The site on this target, a Cupin 2 conserved barrel domain-containing protein from Actinomycetes, poses a mixed chemical problem. Small residues and isoleucines lie beside acids and lysines, so a binder must cover nonpolar surface while accommodating the charges around it.

The binder is a 116-residue nanobody (VHH). All structures and binding outcomes here are computer predictions, not measurements.

Target sequence: MDKKSLTAAARQQLKLAASATSGRSSQTLYGGHTHSLRQTLIALTAGQSLAEHETHGEATLQVLTGTLILICGTNEWKGSPGDLLVIPSARHSVKAIDDAVFLLTVAK

Starting nanobody: QLQLVESGGGLVQAGGSLRLSCTASGSADIMGWFRQGPGKEREFVAVIIVKDGKRYYVDSVKGRFTISRDNAKNTLYLQMNSLKSEDTAVYYCAAFQNSKRSKKYWGKGTRVTVSS

Each trial mutates the parent sequence, meaning the best binder so far. Numbering is sequential along each chain, with no antibody scheme, and residues belong to the binder unless marked as the target's.

## Trial 1

The mutations are Val50→Arg, Phe96→Gln and Lys100→Gly. Val50 has no stable partner, Phe96 rests against target Ala46, and Lys100 grazes target Thr21. Predicted binding is worse than that of the parent sequence, which is kept. The variant cannot be placed reliably on the target, so contacts offer no explanation.

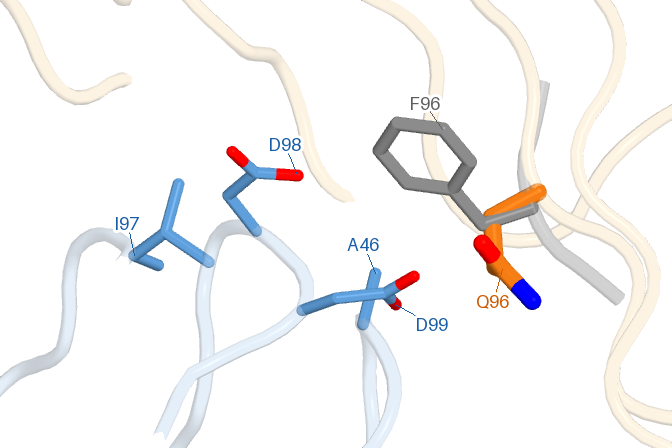
Phe96→Gln near target Ala46, Ile97, Asp98 and Asp99, with the old side chain gray, the new one orange and target residues blue. Dashes in these pictures mark polar contacts in a single prediction; the discussion ignores those that don't recur across predictions.

## Trial 2

Ile49→Asn and Phe96→Leu replace residues lying against target Lys95 and Ala46, respectively. The variant is predicted to be far less able to bind and is dropped. Its position is uncertain. Asparagine may be too short and polar to cover the lysine's hydrocarbon stem, though either mutation could be responsible.

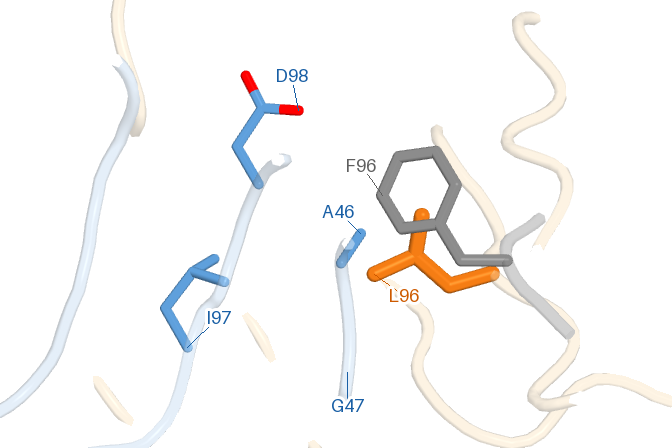
Phe96→Leu beside target Ala46, Gly47, Ile97 and Asp98.

## Trial 3

This trial combines Val47→Leu, Lys54→Gln and Arg101→Asn. Val47 touches target Ile97, Lys54 forms a salt bridge with target Glu76, and Arg101 hydrogen-bonds to the backbone of target Ser19. The set is notable for greatly impairing predicted binding, and the parent sequence stays. No dependable complex emerges; losing the charge pair and crowding the isoleucine are both plausible causes.

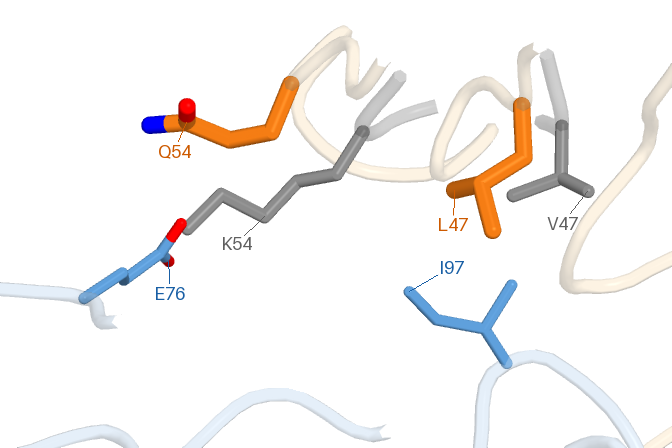
Val47→Leu and Lys54→Gln with target Glu76 and Ile97.

## Trial 4

Val47→Trp enlarges a residue touching target Ile97, while Ser102→Arg replaces one that touches and hydrogen-bonds to target Thr45. Relative to the parent sequence, the pair seems to strongly disfavor the modelled complex and is discarded. No clear binding mode remains, perhaps because these positions lack room for large side chains.

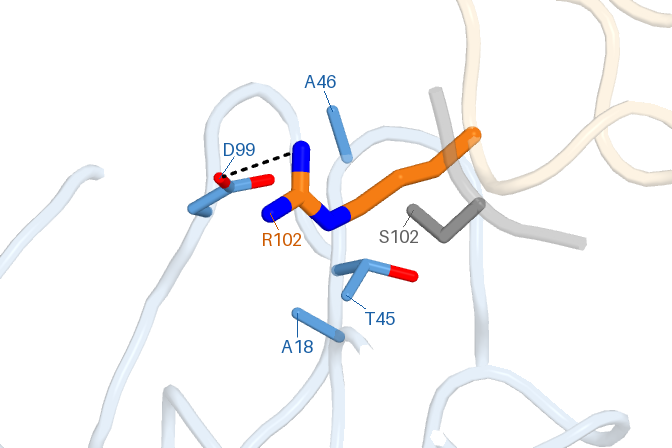
Ser102→Arg near target Ala18, Thr45, Ala46 and Asp99.

## Trial 5

The mutations are Asn98→Phe, Lys100→Gly and Lys103→Arg. Asn98 brushes target Gly47 and Gln48, Lys100 grazes target Thr21, and Lys103 has no lasting contact. Computed binding is far worse than that of the parent sequence, which stands. The variant has no reliable placement, and such light original contacts do not explain the loss.

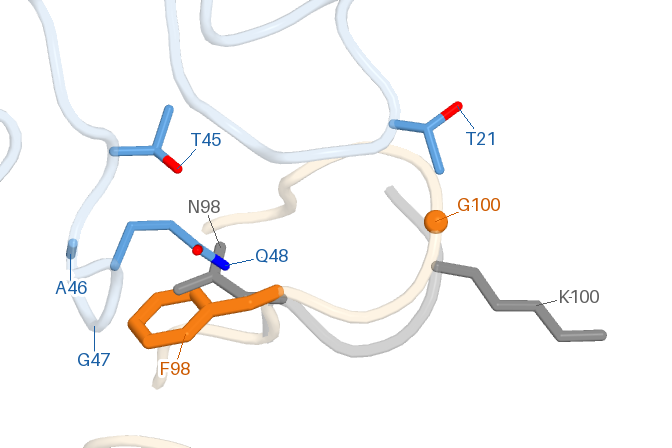
Asn98→Phe and Lys100→Gly, overlaid on the parent's pose, near target Thr21, Gly47 and Gln48.

## Trial 6

Tyr56→Lys accompanies Asn98→Phe and Ser102→Phe. Tyr56 covers target Ile69 and Ile97, Asn98 skims target Gly47 and Gln48, and Ser102 hydrogen-bonds to target Thr45. The variant is expected to be far less able to bind and is rejected. Its geometry is unresolved, but a charge probably suits the isoleucines poorly, and a ring at 102 may not fit.

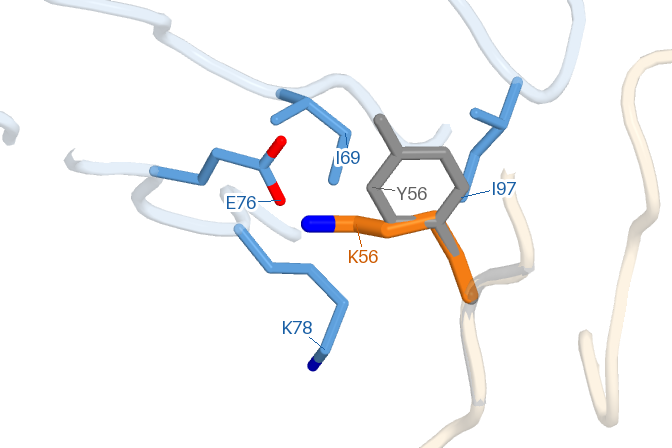
Tyr56→Lys, overlaid on the parent's pose, with target Ile69, Glu76, Lys78 and Ile97.

## Trial 7

Ile30→Thr changes a neighbor of target Gly47, while Arg101→Thr and Ser102→Asp replace the hydrogen-bond partners of target Ser19 and Thr45. The combination merits attention because it sharply impairs predicted binding; it is not kept. No settled arrangement is found. Added polarity at 30 or charge at 102 may be costly to bury.

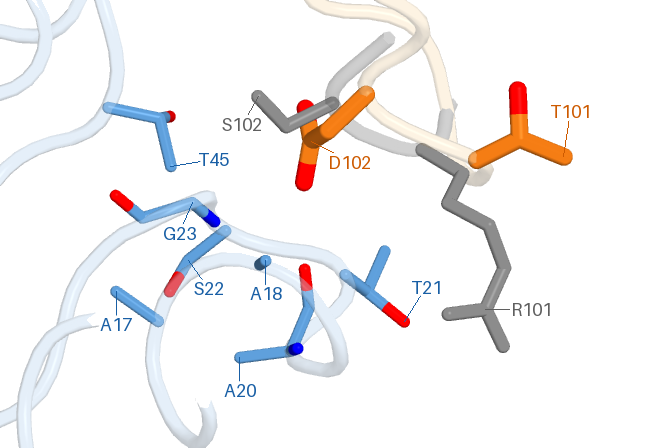
Ser102→Asp and Arg101→Thr, overlaid on the parent's pose, near target Ala18, Thr21, Gly23 and Thr45.

## Trial 8

Ile30→Phe, Val47→Gly and Ser102→Glu alter residues touching target Gly47, Ile97 and Thr45, respectively. They are predicted to strongly disfavor complex formation, so the parent sequence remains. The docking is uncertain. Glycine may leave a gap over the isoleucine, and glutamate may be too large and charged for its surroundings.

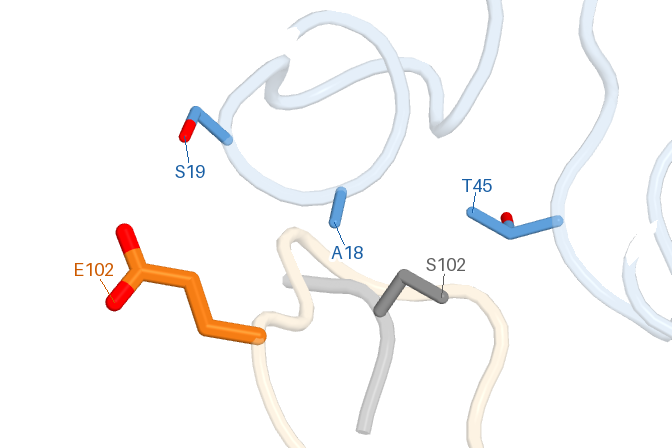
Ser102→Glu, overlaid on the parent's pose, beside target Ala18, Ser19 and Thr45.

## Trial 9

The mutations are Ile30→Leu, Arg101→Gly and Ser102→Pro. Ile30 meets target Gly47, while Arg101 and Ser102 hydrogen-bond to the target's Ser19 backbone and Thr45. Predicted binding is better than that of the parent sequence, and all three are carried forward.

Leu30 reaches target Ile97 as well as Gly47, Gly101 just grazes target Thr21, and Pro102 nestles against target Ala18, Gly23 and Thr45. Compact nonpolar packing may outweigh the lost hydrogen bonds, and proline may steady the loop, but no mutation is tested alone.

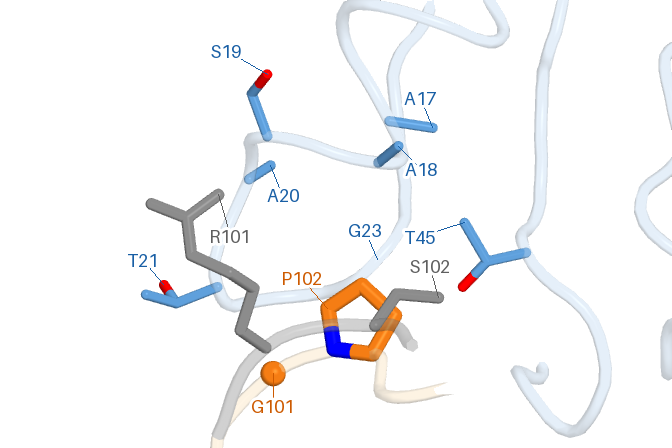
Ser102→Pro and Arg101→Gly among target Ala18, Ser19, Thr21, Gly23 and Thr45.

## Trial 10

Tyr56→Leu is paired with Asn98→Tyr. In the new parent sequence, Tyr56 lies against target Ile69, Glu76 and Ile97 and hydrogen-bonds to that glutamate, while Asn98 bonds to the backbone of target Ala46. The variant is predicted to be much less able to bind and is set aside. No trustworthy complex results. Leucine lacks tyrosine's ring and hydroxyl, and a ring at 98 may crowd the target backbone.

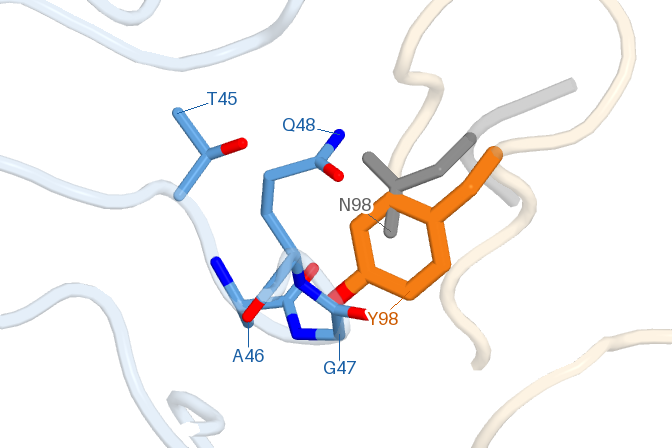
Asn98→Tyr, overlaid on the parent's pose, along target Thr45, Ala46, Gly47 and Gln48.

## Trial 11

Ile49→Leu, Tyr56→Asp and Phe96→Trp come together. Ile49 touches target Lys95, Tyr56 spans target Ile69, Glu76 and Ile97, and Phe96 meets target Ala46. The set is instructive because it severely impairs computed binding; it is dropped. Although its placement is unclear, aspartate would probably uncover the isoleucines and repel the glutamate.

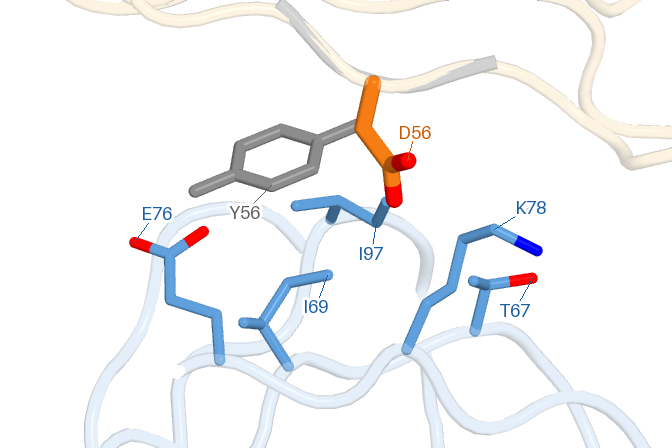
Tyr56→Asp, overlaid on the parent's pose, near target Ile69, Glu76, Lys78 and Ile97.

## Trial 12

Leu30→Asp changes the residue against target Gly47 and Ile97, and Tyr56→Trp the one against target Ile69, Glu76 and Ile97. The pair seems to heavily disfavor the modelled complex, and the parent sequence is retained. New contacts cannot be assigned. Burying an acid may be costly, and tryptophan may be unable to reproduce tyrosine's hydrogen bond.

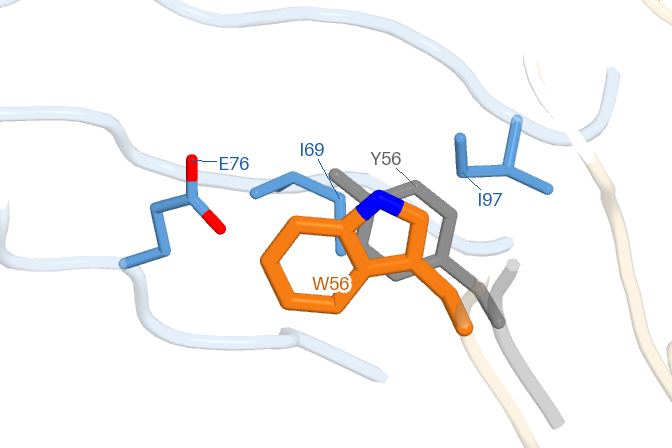
Tyr56→Trp with target Ile69, Glu76 and Ile97.

## Trial 13

Ile49→Glu and Asn98→Leu replace a contact with target Lys95 and a hydrogen bond to the backbone of target Ala46. Predicted binding is worse than that of the parent sequence, so neither is kept here.

Glu49 lies along target Lys95 and forms a salt bridge with it, Leu98 meets target Gly47, and Lys104 gains packing against target Asp99. However, Leu30 loses target Gly47 and Ile97, and Tyr56 loses its hydrogen bond to target Glu76. The new charge pair apparently fails to repay that disruption.

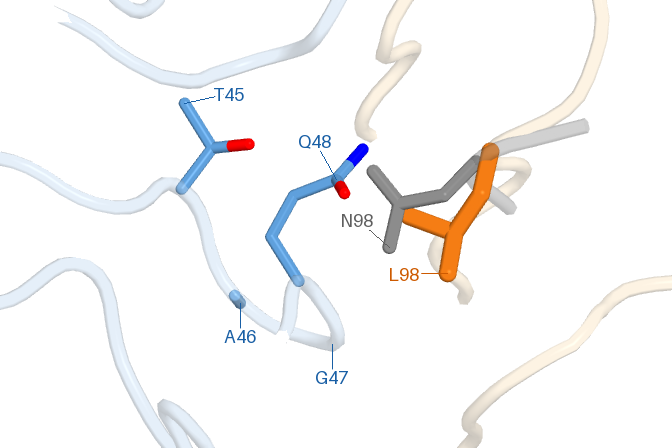
Asn98→Leu beside target Thr45, Ala46, Gly47 and Gln48.

## Trial 14

Lys54→His and Tyr56→Trp replace the salt-bridge and hydrogen-bond partners of target Glu76, while Asn98→Lys replaces the residue bonded to target Ala46. The variant is expected to be far less able to bind and is discarded. It finds no definite orientation, possibly because the polar interactions around the glutamate are weakened together.

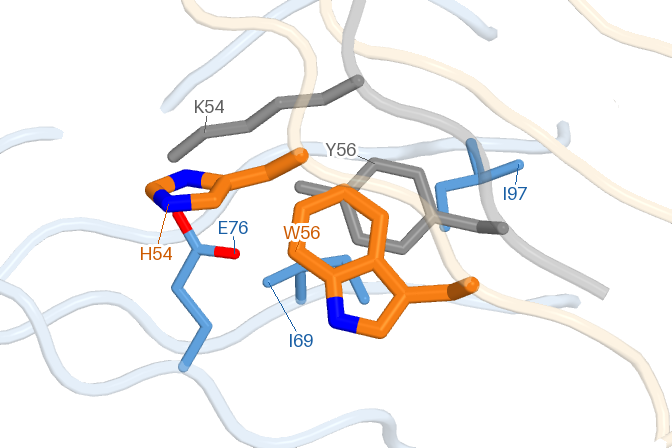
Tyr56→Trp and Lys54→His near target Ile69, Glu76 and Ile97.

## Trial 15

The mutations are Ile49→Phe, Asn98→Leu and Lys104→Arg. Ile49 touches target Lys95, Asn98 bonds to target Ala46, and Lys104 pairs with target Asp99. The set is notable for improving predicted binding, and it becomes the parent sequence.

Phe49 spans target Gly47 and Lys95, Leu98 covers target Gly47 and Gln48, and Arg104 keeps the salt bridge. Asp52 gains one with target Lys95, while Leu30 loses target Ile97. Since Leu98 also appears in trial 13, the difference likely lies with Phe49, Arg104 or both. A ring may cover the lysine's stem while leaving its charge free for Asp52.

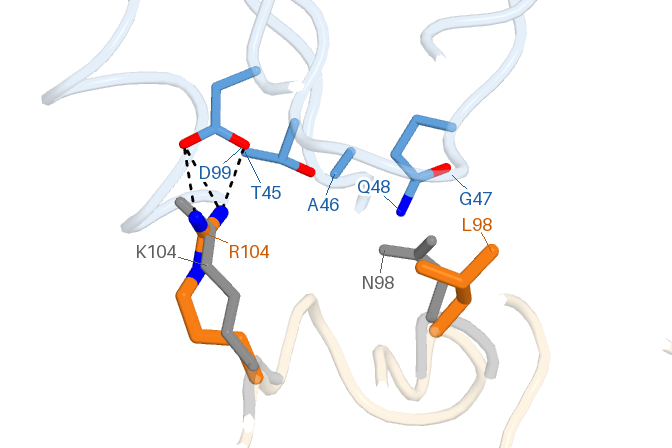
Asn98→Leu and Lys104→Arg with target Ala46, Gly47, Gln48 and Asp99.

## Trial 16

Tyr56→Trp comes with Gly101→Thr. Tyr56 still contacts target Ile69, Glu76 and Ile97, and Gly101 lightly brushes target Ala20 and Thr21. The pair is predicted to strongly disfavor complex formation, leaving the parent sequence in place. No reliable structure emerges. Tryptophan at 56 has now fared badly with different companions, which suggests a poor fit without proving it.

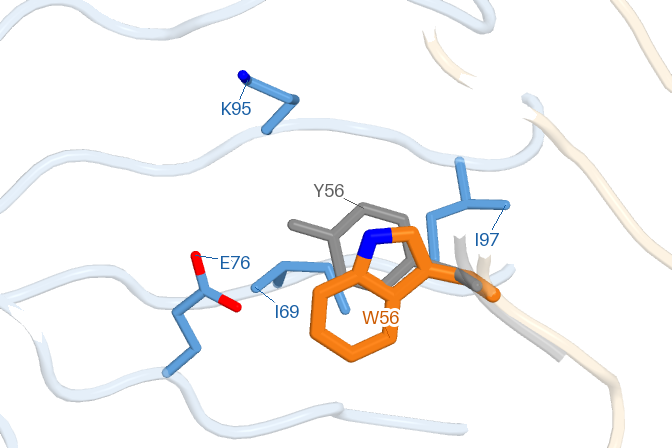
Tyr56→Trp among target Ile69, Glu76, Lys95 and Ile97.

## Trial 17

This trial combines Leu30→Gly, Tyr56→Asp and Leu98→Tyr. Leu30 meets target Ala46 and Gly47, Tyr56 covers target Ile69, Glu76 and Ile97, and Leu98 touches target Gly47 and Gln48. Computed binding is far worse than that of the parent sequence, which is kept. The complex is poorly defined, and the removal of nonpolar surface at 30 and 56 is a likely contributor.

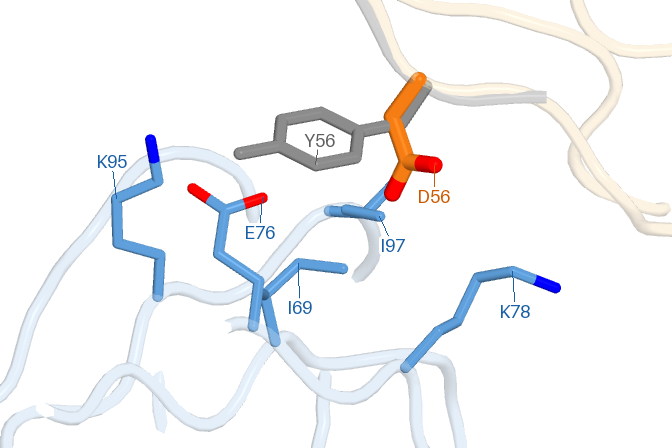
Tyr56→Asp, overlaid on the parent's pose, with target Ile69, Glu76, Lys95 and Ile97.

## Trial 18

The mutations are Phe96→Ala and Lys100→Gly. Phe96 rests against target Ala46, and Lys100 now has no consistent contact. The variant is predicted to be better able to bind, and both mutations are kept.

Ala96 still touches target Ala46, and Gly100 grazes target Thr21. Arg104 gains contact with target Ala46 and a salt bridge to target Asp98, although Lys62 comes near the like charge of target Lys78. Removing the ring may make room for the arginine, but the glycine's contribution cannot be separated.

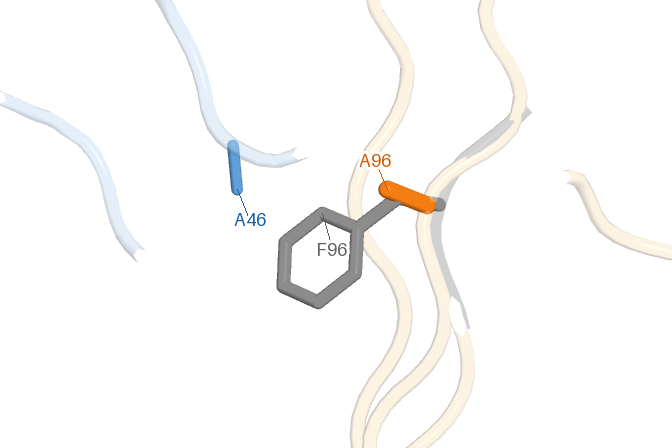
Phe96→Ala beside target Ala46.

## What the target wants from a binder

The overall best design carries the mutations of trials 9, 15 and 18. It is predicted to bind far better than the start, and its interface is modelled with confidence.

Final sequence: QLQLVESGGGLVQAGGSLRLSCTASGSADLMGWFRQGPGKEREFVAVIFVKDGKRYYVDSVKGRFTISRDNAKNTLYLQMNSLKSEDTAVYYCAAAQLSGGPKRYWGKGTRVTVSS

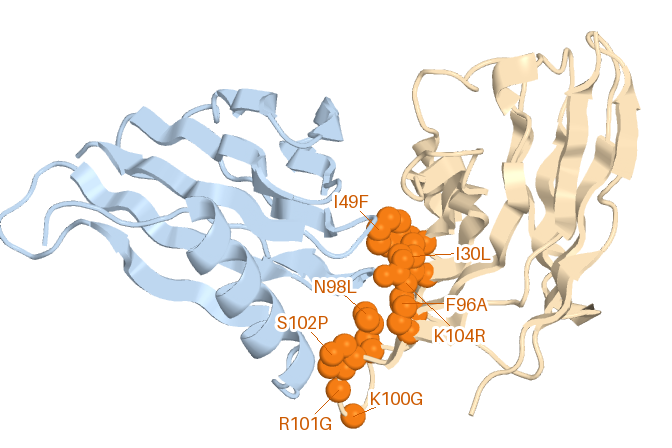
The whole final complex, with the target pale blue, the binder pale orange and side chains that differ from the start as orange spheres.

The predictions favor nonpolar cover for target Ile97, supplied by binder Phe44, Val47 and Tyr56. Tyrosine seems especially suited, since it also covers target Ile69 and hydrogen-bonds to target Glu76 and Lys95. Along target Ala46 to Gln48, the favored binder combination is Leu30, Phe49, Leu98 and a small Ala96. Compact Pro102, following Gly101, fits against target Ala18, Gly23 and Thr45. Complementary charges surround this packing: binder Asp52, Lys54 and Asp59 pair with target Lys95, Glu76 and Lys78, respectively, and binder Arg104 with target Asp98 and Asp99.

Because the mutations come in groups, individual preferences remain inferences. The predictions disfavor every variant that replaces Tyr56, Val47 or Lys54, puts an aromatic ring at 98, makes 30 or 49 polar, or places a bulky or charged side chain at 102.